Nanobody mutations against RipA

The target was the HTH-type transcriptional regulator RipA from Actinomycetes: MRGRGYFGRERRGHDQHRAEEAEDRPTVVRSFQARGALLRALCAILQADPGDRRTLAELGRHVGASGRTLSRLFRSDLGMTFPQWRTQLRLHHALILLTGRTPVTAVAHRCGWSSTSAFIEVFRRTFGHTPGSHPAG

The starting nanobody, numbered sequentially rather than by an antibody scheme, was: QVQLVETGGGLVQAGGSLRLSCATSGFTFNIIRSGWYRQAPGKERELVASISLYGNTKYADSVKGRFTISRDNAKNTISLEMNSLKPDDTAVYYCNIKELFNIGVNNWGQGTQVTVSS

Computed backbone of the complex, before any changes:
């Protein structure tokens, strides 16, 4: 499989990074639809592959923004950090897989957890029951 | 589809209090941020207060110490308690939510009018 980007990279390049300088310019750009577009692009990547383990900096290079810029957008627009948001996204996907009767160990791996026990703890803390006791669909 | 119904607006004297409520329904994914915005005639819509899934709040400087946002996940409601109201708080108030997968999309209800007289 080619590593070529498919989010219309040729249309945008990295121009948004240059707009991040002085407070006057970056503030105006971030107040427009450009901020929404960056977050939508990240969301699309991680929805397509919830197990993606790239750092925010690595994902930022793909969508044309620095990791620092993206970290600020998550806090300002969503009131949470990128790891917090990604955990919620991964848990959402895990629920889908559990309903389809995917084994708990496979769910953890496919959703990006490096250990099944870490997945189980996060799941239990979030939903109040273990993945193994989750009702199947 | 997401539905947002704001209530609790009205006419109030300066220095008074109001409590706004927003009933949310029709969302498919976890709500990760809830907020109140307002728009006065001739002005752009501005953030008043927001609260994240983890309880982190943010307030406009003009309302800090006077307004309190809260969310009741069991009732799917978002509240804004407004104290020490000023004429400058006069606006239509809108609630807004952000879903897990729709973080770049905004949905607005019809809003509730708050009018503060001197």
């Amino acid at each position: 499989m080619r590593g070529r980007g498919y989010f219309g990279r040729e249309r945008r390049g990295h121009d948004q990074h240059r707009a991040e300088e002085a407070e006057d310019r970056p503030t105006v750009v971030r107040s427009f639809q450009a901020r929404g577009a960056l977050l939508r692009a990240l969301c699309a990547i991680l929805q397509a592959d919830p197990g993606d383990r790239r750092t925010l900096a690595e994902l930022g290079r793909h969508v044309g923004a620095s990791g620092r810029t993206l970290s600020r957008l998550f806090r300002s627009d969503l009131g949470m950090t990128f790891p917090q948001w990604r955990t919620q996204l991964r848990l959402h996907h895990a629920l889908i897989l559990l309903t389809g009767r995917t084994p708990v160990t496979a769910v953890a791996h496919r959703c990006g957890w490096s250990s099944t026990s870490a997945f189980i703890e996060v799941f239990r803390r979030t939903f109040g029951h273990t993945p193994g006791s989750h009702p199947a669909g | 589809q997401v539905q947002l119904v704001e209530t609790g607006g009205g006419l109030v004297q300066a220095g008074g209090s109001l409590r706004l409520s927003c009933a949310t329904s029709g969302f498919t994914f976890n709500i990760i941020r809830s907020g109140w915005y307002r728009q006065a005639p001739g002005k752009e819509r501005e953030l008043v207060a927001s609260i994240s899934l983890y309880g982190n709040t943010k307030y406009a400087d003009s309302v800090k110490g006077r307004f309190t946002i809260s969310r009741d996940n069991a009732k799917n409601t978002i509240s804004l308690e407004m104290n020490s109201l000023k004429p400058d708080d006069t606006a239509v108030y809108y609630c807004n939510i952000k879903e897990l997968f729709n973080i770049g999309v905004n949905n607005w209800g019809q809003g509730t009018q708050v009018t503060v007289s001197s």

All structures and mutation effects described here came from computational prediction, and none was measured.

The first mutant was F101L, in CDR3, where the phenylalanine lay against Q47, L89 and H92 of the target. Predicted affinity rose, and this became the parent sequence. The nanobody moved somewhat, and L101 touched only the target's Q47. Since contact was lost, the gain may have come from a less bulky side chain letting the loop settle more comfortably.

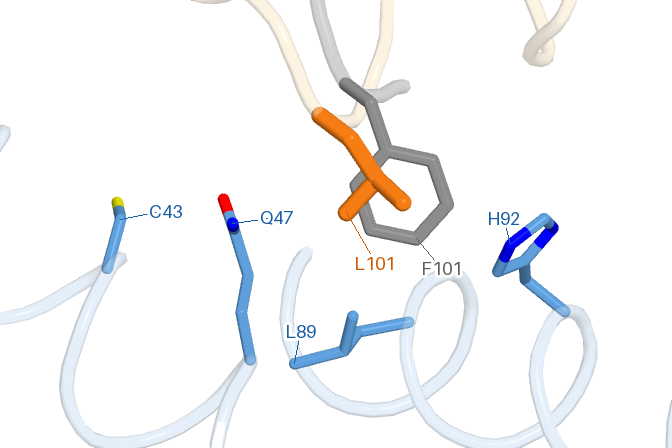
F101L near target residues C43, Q47, L89 and H92, with the old side chain gray, the new one orange and the target's residues blue. Each close-up shows one of several predicted models, with close polar atoms joined by dashes; the text counts only contacts that most of the models share.

Y54L changed a CDR2 tyrosine that rested on the target's M80, Q84 and Q88 and hydrogen bonded to Q88 and the Q84 backbone. This mutant underperformed the parent sequence in silico. Leucine still reached M80 and Q84 but could not form the hydrogen bonds. The nanobody's F29 picked up contact with Q88, apparently too little to compensate.

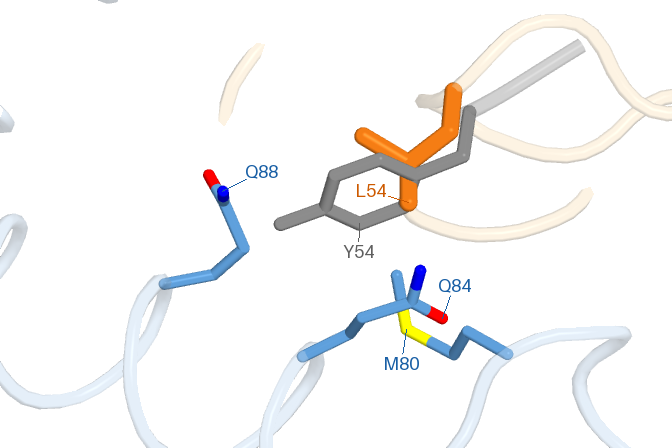
Y54L with target residues M80, Q84 and Q88.

L101W put a large aromatic ring where the leucine touched the target's Q47. Predicted affinity fell. In a shifted pose, W101 contacted Q47, L89 and H92, and its backbone hydrogen bonded to Q47. Both phenylalanine and tryptophan had touched more of the target than leucine yet fared worse, which suggested that fit mattered more here than size.

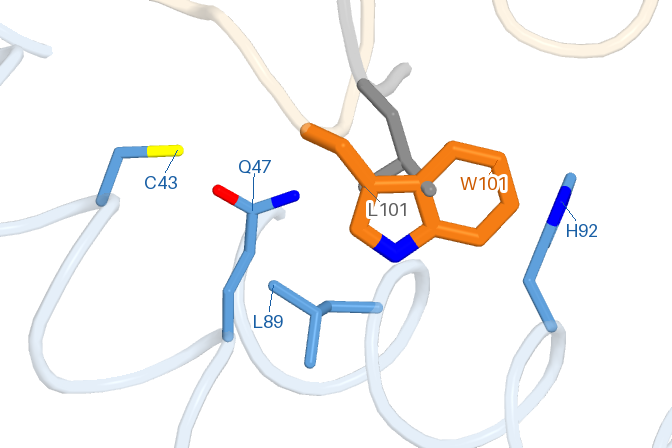
L101W with target residues C43, Q47, L89 and H92.

G104S added a side chain to a CDR3 glycine that only grazed the target's R40. The mutant outperformed the parent sequence in silico and replaced it. The nanobody adjusted its position, and S104 sat against R40. Serine may have supplied a little contact without needing much room, or helped by limiting the loop's flexibility.

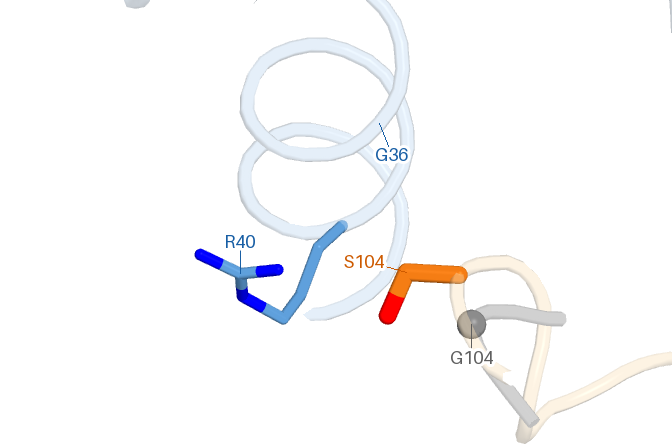
G104S with target residues G36 and R40.

In CDR1, N30D changed an asparagine that was just within reach of the target's Q88. Predicted affinity decreased sharply. The complex could not be modelled with confidence, so there were no reliable new contacts to inspect. Aspartate is nearly the same shape as asparagine, so the added negative charge or the loss of a hydrogen bond donor were plausible causes.

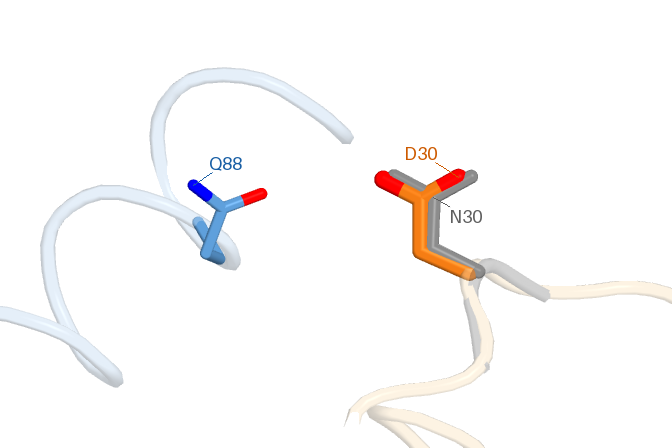
N30D beside the target's Q88, with the mutant laid onto the earlier design's pose.

R33K and Y54N were tested together. The CDR1 arginine touched the target's D77 and L78 and hydrogen bonded to the D77 backbone, while the tyrosine contacted M80 and Q84 and hydrogen bonded to Q88 and the Q84 backbone. Predicted affinity was much lower, and the placement of the nanobody was uncertain. Asparagine offers less nonpolar surface than tyrosine, and lysine keeps arginine's charge with different hydrogen bonding geometry, but the effects could not be separated.

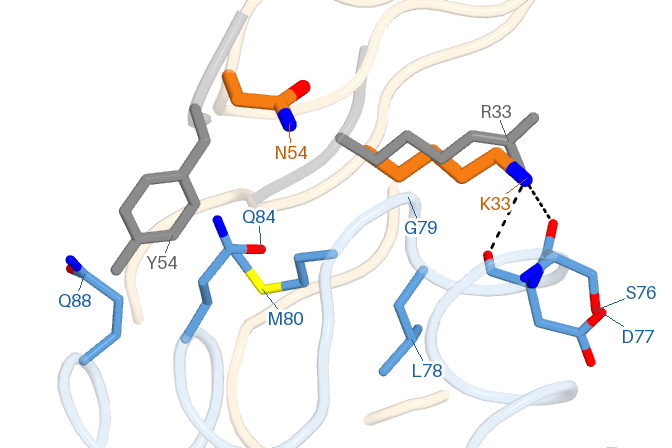
R33K and Y54N with target residues including D77, L78, M80, Q84 and Q88.

Another double mutant combined Y54L with L101F. The nanobody's Y54 had the same contacts and hydrogen bonds as before, and its L101 by now lay against the target's Q47, L89 and H92. The pair underperformed badly in silico, giving no trustworthy binding mode. Leucine at 54 and phenylalanine at 101 had each been the weaker option in earlier comparisons, so their costs may have added up.

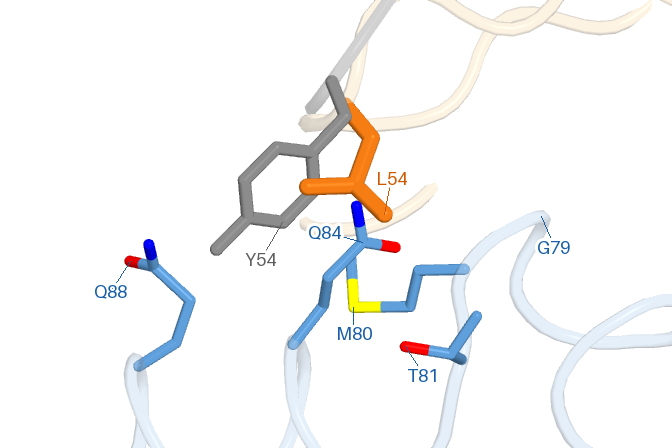
Y54L near target residues M80, Q84 and Q88, with the mutant laid onto the earlier design's pose.

S104D placed a negative charge where the serine touched the target's R40. Predicted affinity was essentially unchanged, and serine was retained. D104 formed a salt bridge with R40, but the pose moved: the nanobody's R33 stopped resting on the target's D77, and its Y54 lost the hydrogen bond to the Q84 backbone. Those losses may have cancelled the benefit of pairing the charges.

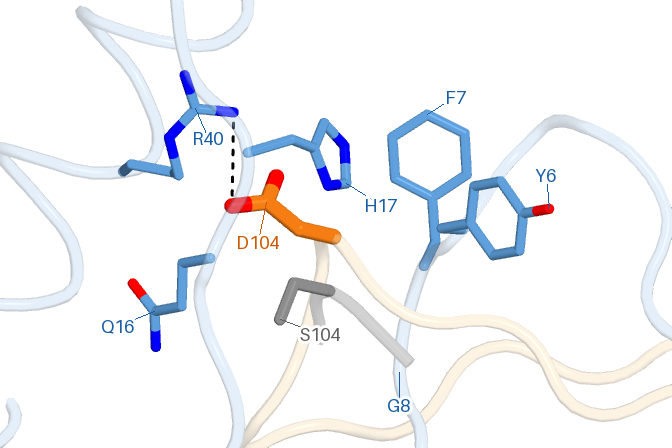
S104D with target residues Y6, F7, G8, Q16, H17 and R40, with the old binder laid onto the new pose.

Y54P and I103P introduced prolines into CDR2 and CDR3. The tyrosine had been contacting the target's M80 and Q84 and hydrogen bonding to Q88 and the Q84 backbone, and the isoleucine touched the target's L39 and L78. Predicted affinity increased, and both mutations entered the parent sequence. With the nanobody repositioned, P54 kept contact with M80 and Q84 without the hydrogen bonds, P103 met C43 and L78, and S104 left the target's R40. Proline restricts the backbone while offering a compact nonpolar surface, so it may have held the loops in a suitable shape. Neither mutation could be credited alone, but the tyrosine's hydrogen bonds were evidently dispensable in this combination.

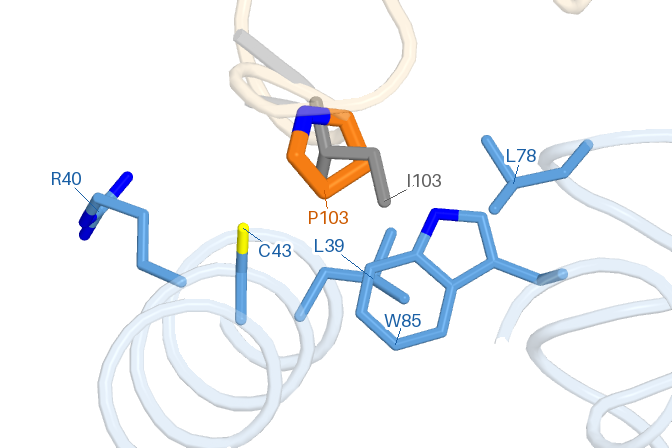
I103P with target residues L39, R40, C43, L78 and W85.

S104N enlarged the serine, which now sat against the target's G36. Predicted affinity fell steeply. N104 still touched G36, and the nanobody's N30 even gained a hydrogen bond to the target's Q88, so the contacts did not explain the drop. A larger polar group may have been awkward so close to the target helix.

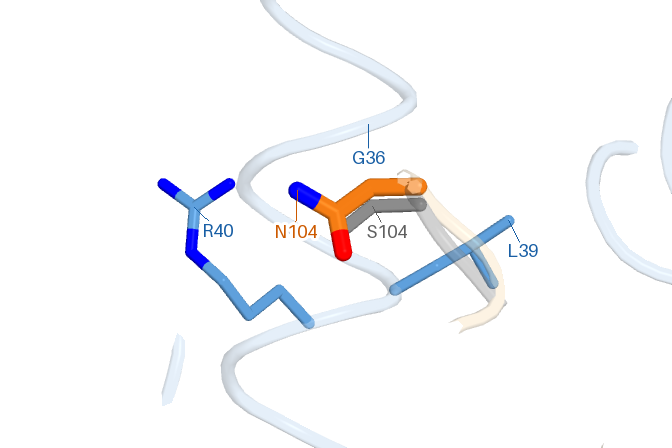
S104N with target residues G36, L39 and R40.

L100H changed a CDR3 leucine that nestled among the target's W85, Q88, L89 and H92, with its backbone hydrogen bonded to W85. The mutant had far lower predicted affinity. The nanobody adopted a different pose, in which H100 only brushed the target's M80 and Q88. The leucine had probably served as a hydrophobic anchor, a role that a flat, polar ring could not fill.

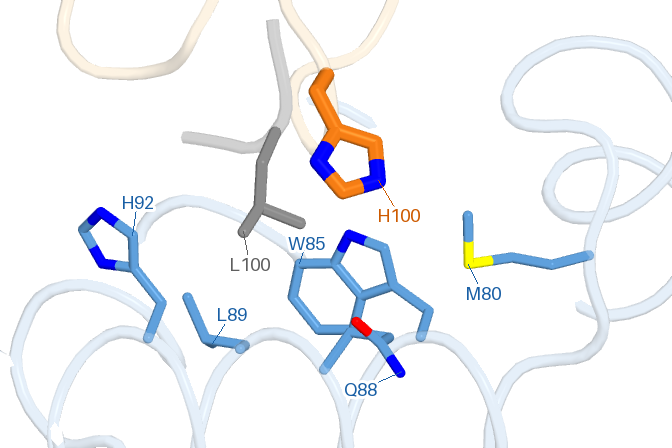
L100H with target residues M80, W85, Q88, L89 and H92.

S52V replaced a CDR2 serine that touched the target's G79 and hydrogen bonded to its backbone. Predicted affinity decreased. Valine, which has no hydroxyl, contacted the target's M80 instead. As the nanobody shifted, its L53 lost the target's Q88, and its P54 lost M80 and Q84. The serine's hydrogen bond had likely helped to position this whole stretch of CDR2.

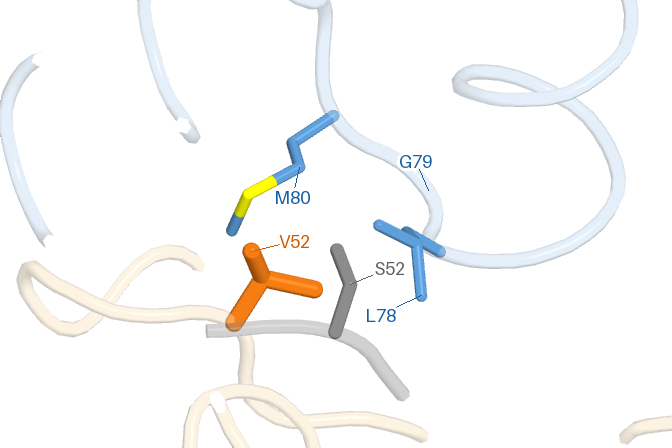
S52V with target residues L78, G79 and M80.

R33L removed the charge from the arginine that lay against the target's D77 and L78 and hydrogen bonded to the D77 backbone. This mutant outperformed the parent sequence in silico by a wide margin and was carried forward. L33 touched only L78, but in the adjusted pose the nanobody's K58 and K98 hydrogen bonded to the backbones of the target's S76 and D77, respectively. Leucine probably suited the nonpolar L78, and removing a long cationic side chain may have let the lysines approach. Although D77 is acidic, the arginine had been bonding to its backbone rather than forming a salt bridge.

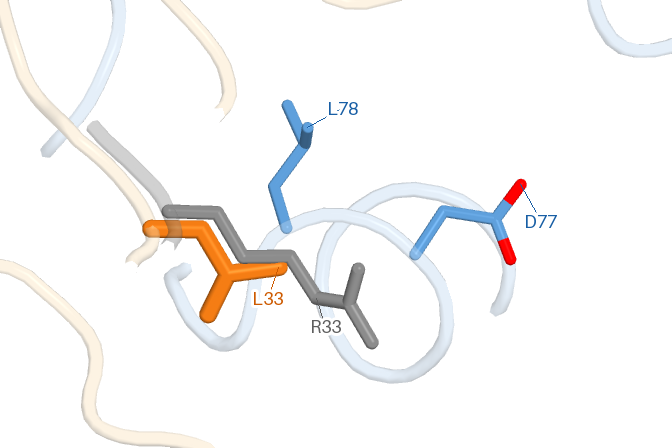
R33L with target residues D77 and L78.

L33I and S104L were then combined, at a leucine touching the target's L78 and a serine touching its G36 and L39. Predicted affinity was far lower. I33 kept contact with L78, L104 reached the target's R40 as well as G36 and L39, and the backbone of the nanobody's L101 gained a hydrogen bond to the target's Q47. However, the bond from the nanobody's K98 to the D77 backbone disappeared. Branching near the backbone at 33 or extra bulk at 104 could have been responsible, the latter being consistent with S104N.

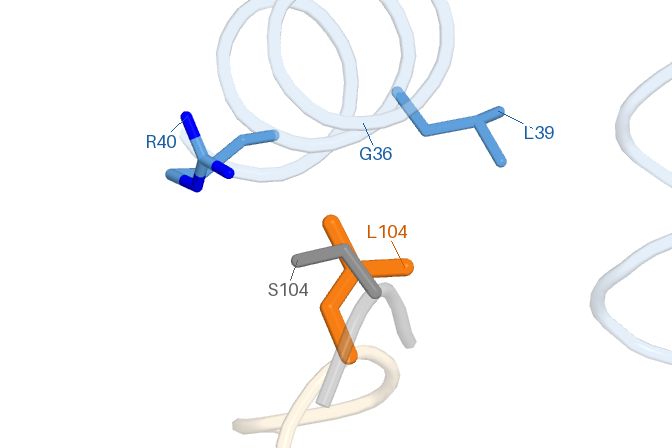
S104L with target residues G36, L39 and R40.

L100M and L101H changed the adjacent CDR3 leucines. L100 contacted the target's W85, Q88, L89 and H92 and had its backbone hydrogen bond to W85, while L101 touched the target's Q47, L89 and H92. Predicted affinity fell a long way. The nanobody shifted, and H101 kept the same partners, but M100 lost both its contact and its hydrogen bond with W85. That loss echoed L100H and was a plausible cause, though the more polar ring at 101 may also have contributed.

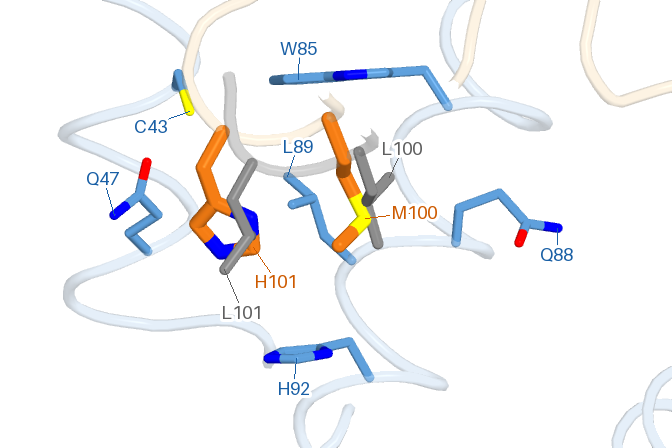
L100M and L101H with target residues C43, Q47, W85, Q88, L89 and H92.

The best design overall carried R33L, Y54P, F101L, I103P and G104S. It had a confidently modelled interface and much higher predicted affinity than the starting nanobody.

Its sequence was: QVQLVETGGGLVQAGGSLRLSCATSGFTFNIILSGWYRQAPGKERELVASISLPGNTKYADSVKGRFTISRDNAKNTISLEMNSLKPDDTAVYYCNIKELLNPSVNNWGQGTQVTVSS

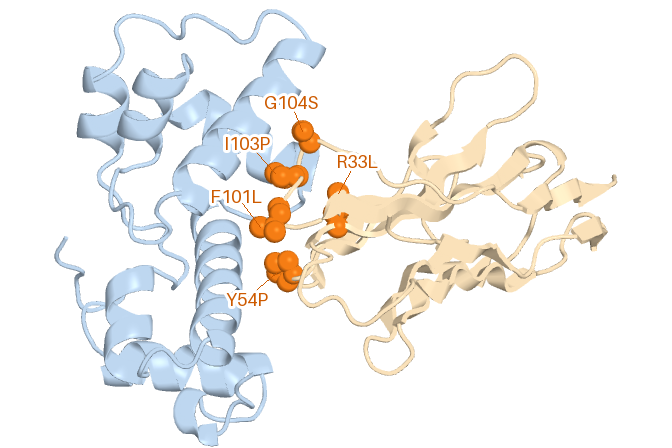
The final complex, with the target pale blue, the nanobody pale orange and side chains that differ from the start shown as orange spheres.

Taken together, the predictions favored moderately sized nonpolar side chains against RipA's helices. In CDR3, that meant L100 against the target's W85, Q88, L89 and H92, and L101 against Q47, L89 and H92. In CDR1, leucine at 33 suited the target's L78, while the unmutated F29 and I32 covered the surfaces around H92 and M80, respectively. Prolines at 54 and 103 were favored as a pair, facing the target's M80 and Q84 and its C43 and L78. The nanobody's polar side chains supplied hydrogen bonds to the target backbone: S52 and N56 to G79, K58 to S76, and K98 to D77. Of these, only S52 was tested, and it was preferred over valine.

The predictions also favored a small serine at 104, beside the target's G36 and L39, where a salt bridge to R40 had brought no net gain. They argued against aspartate at 30, arginine at 33, histidine at 100, large aromatic rings at 101 and asparagine at 104, and against changes that pulled the nanobody away from the target's W85 or G79.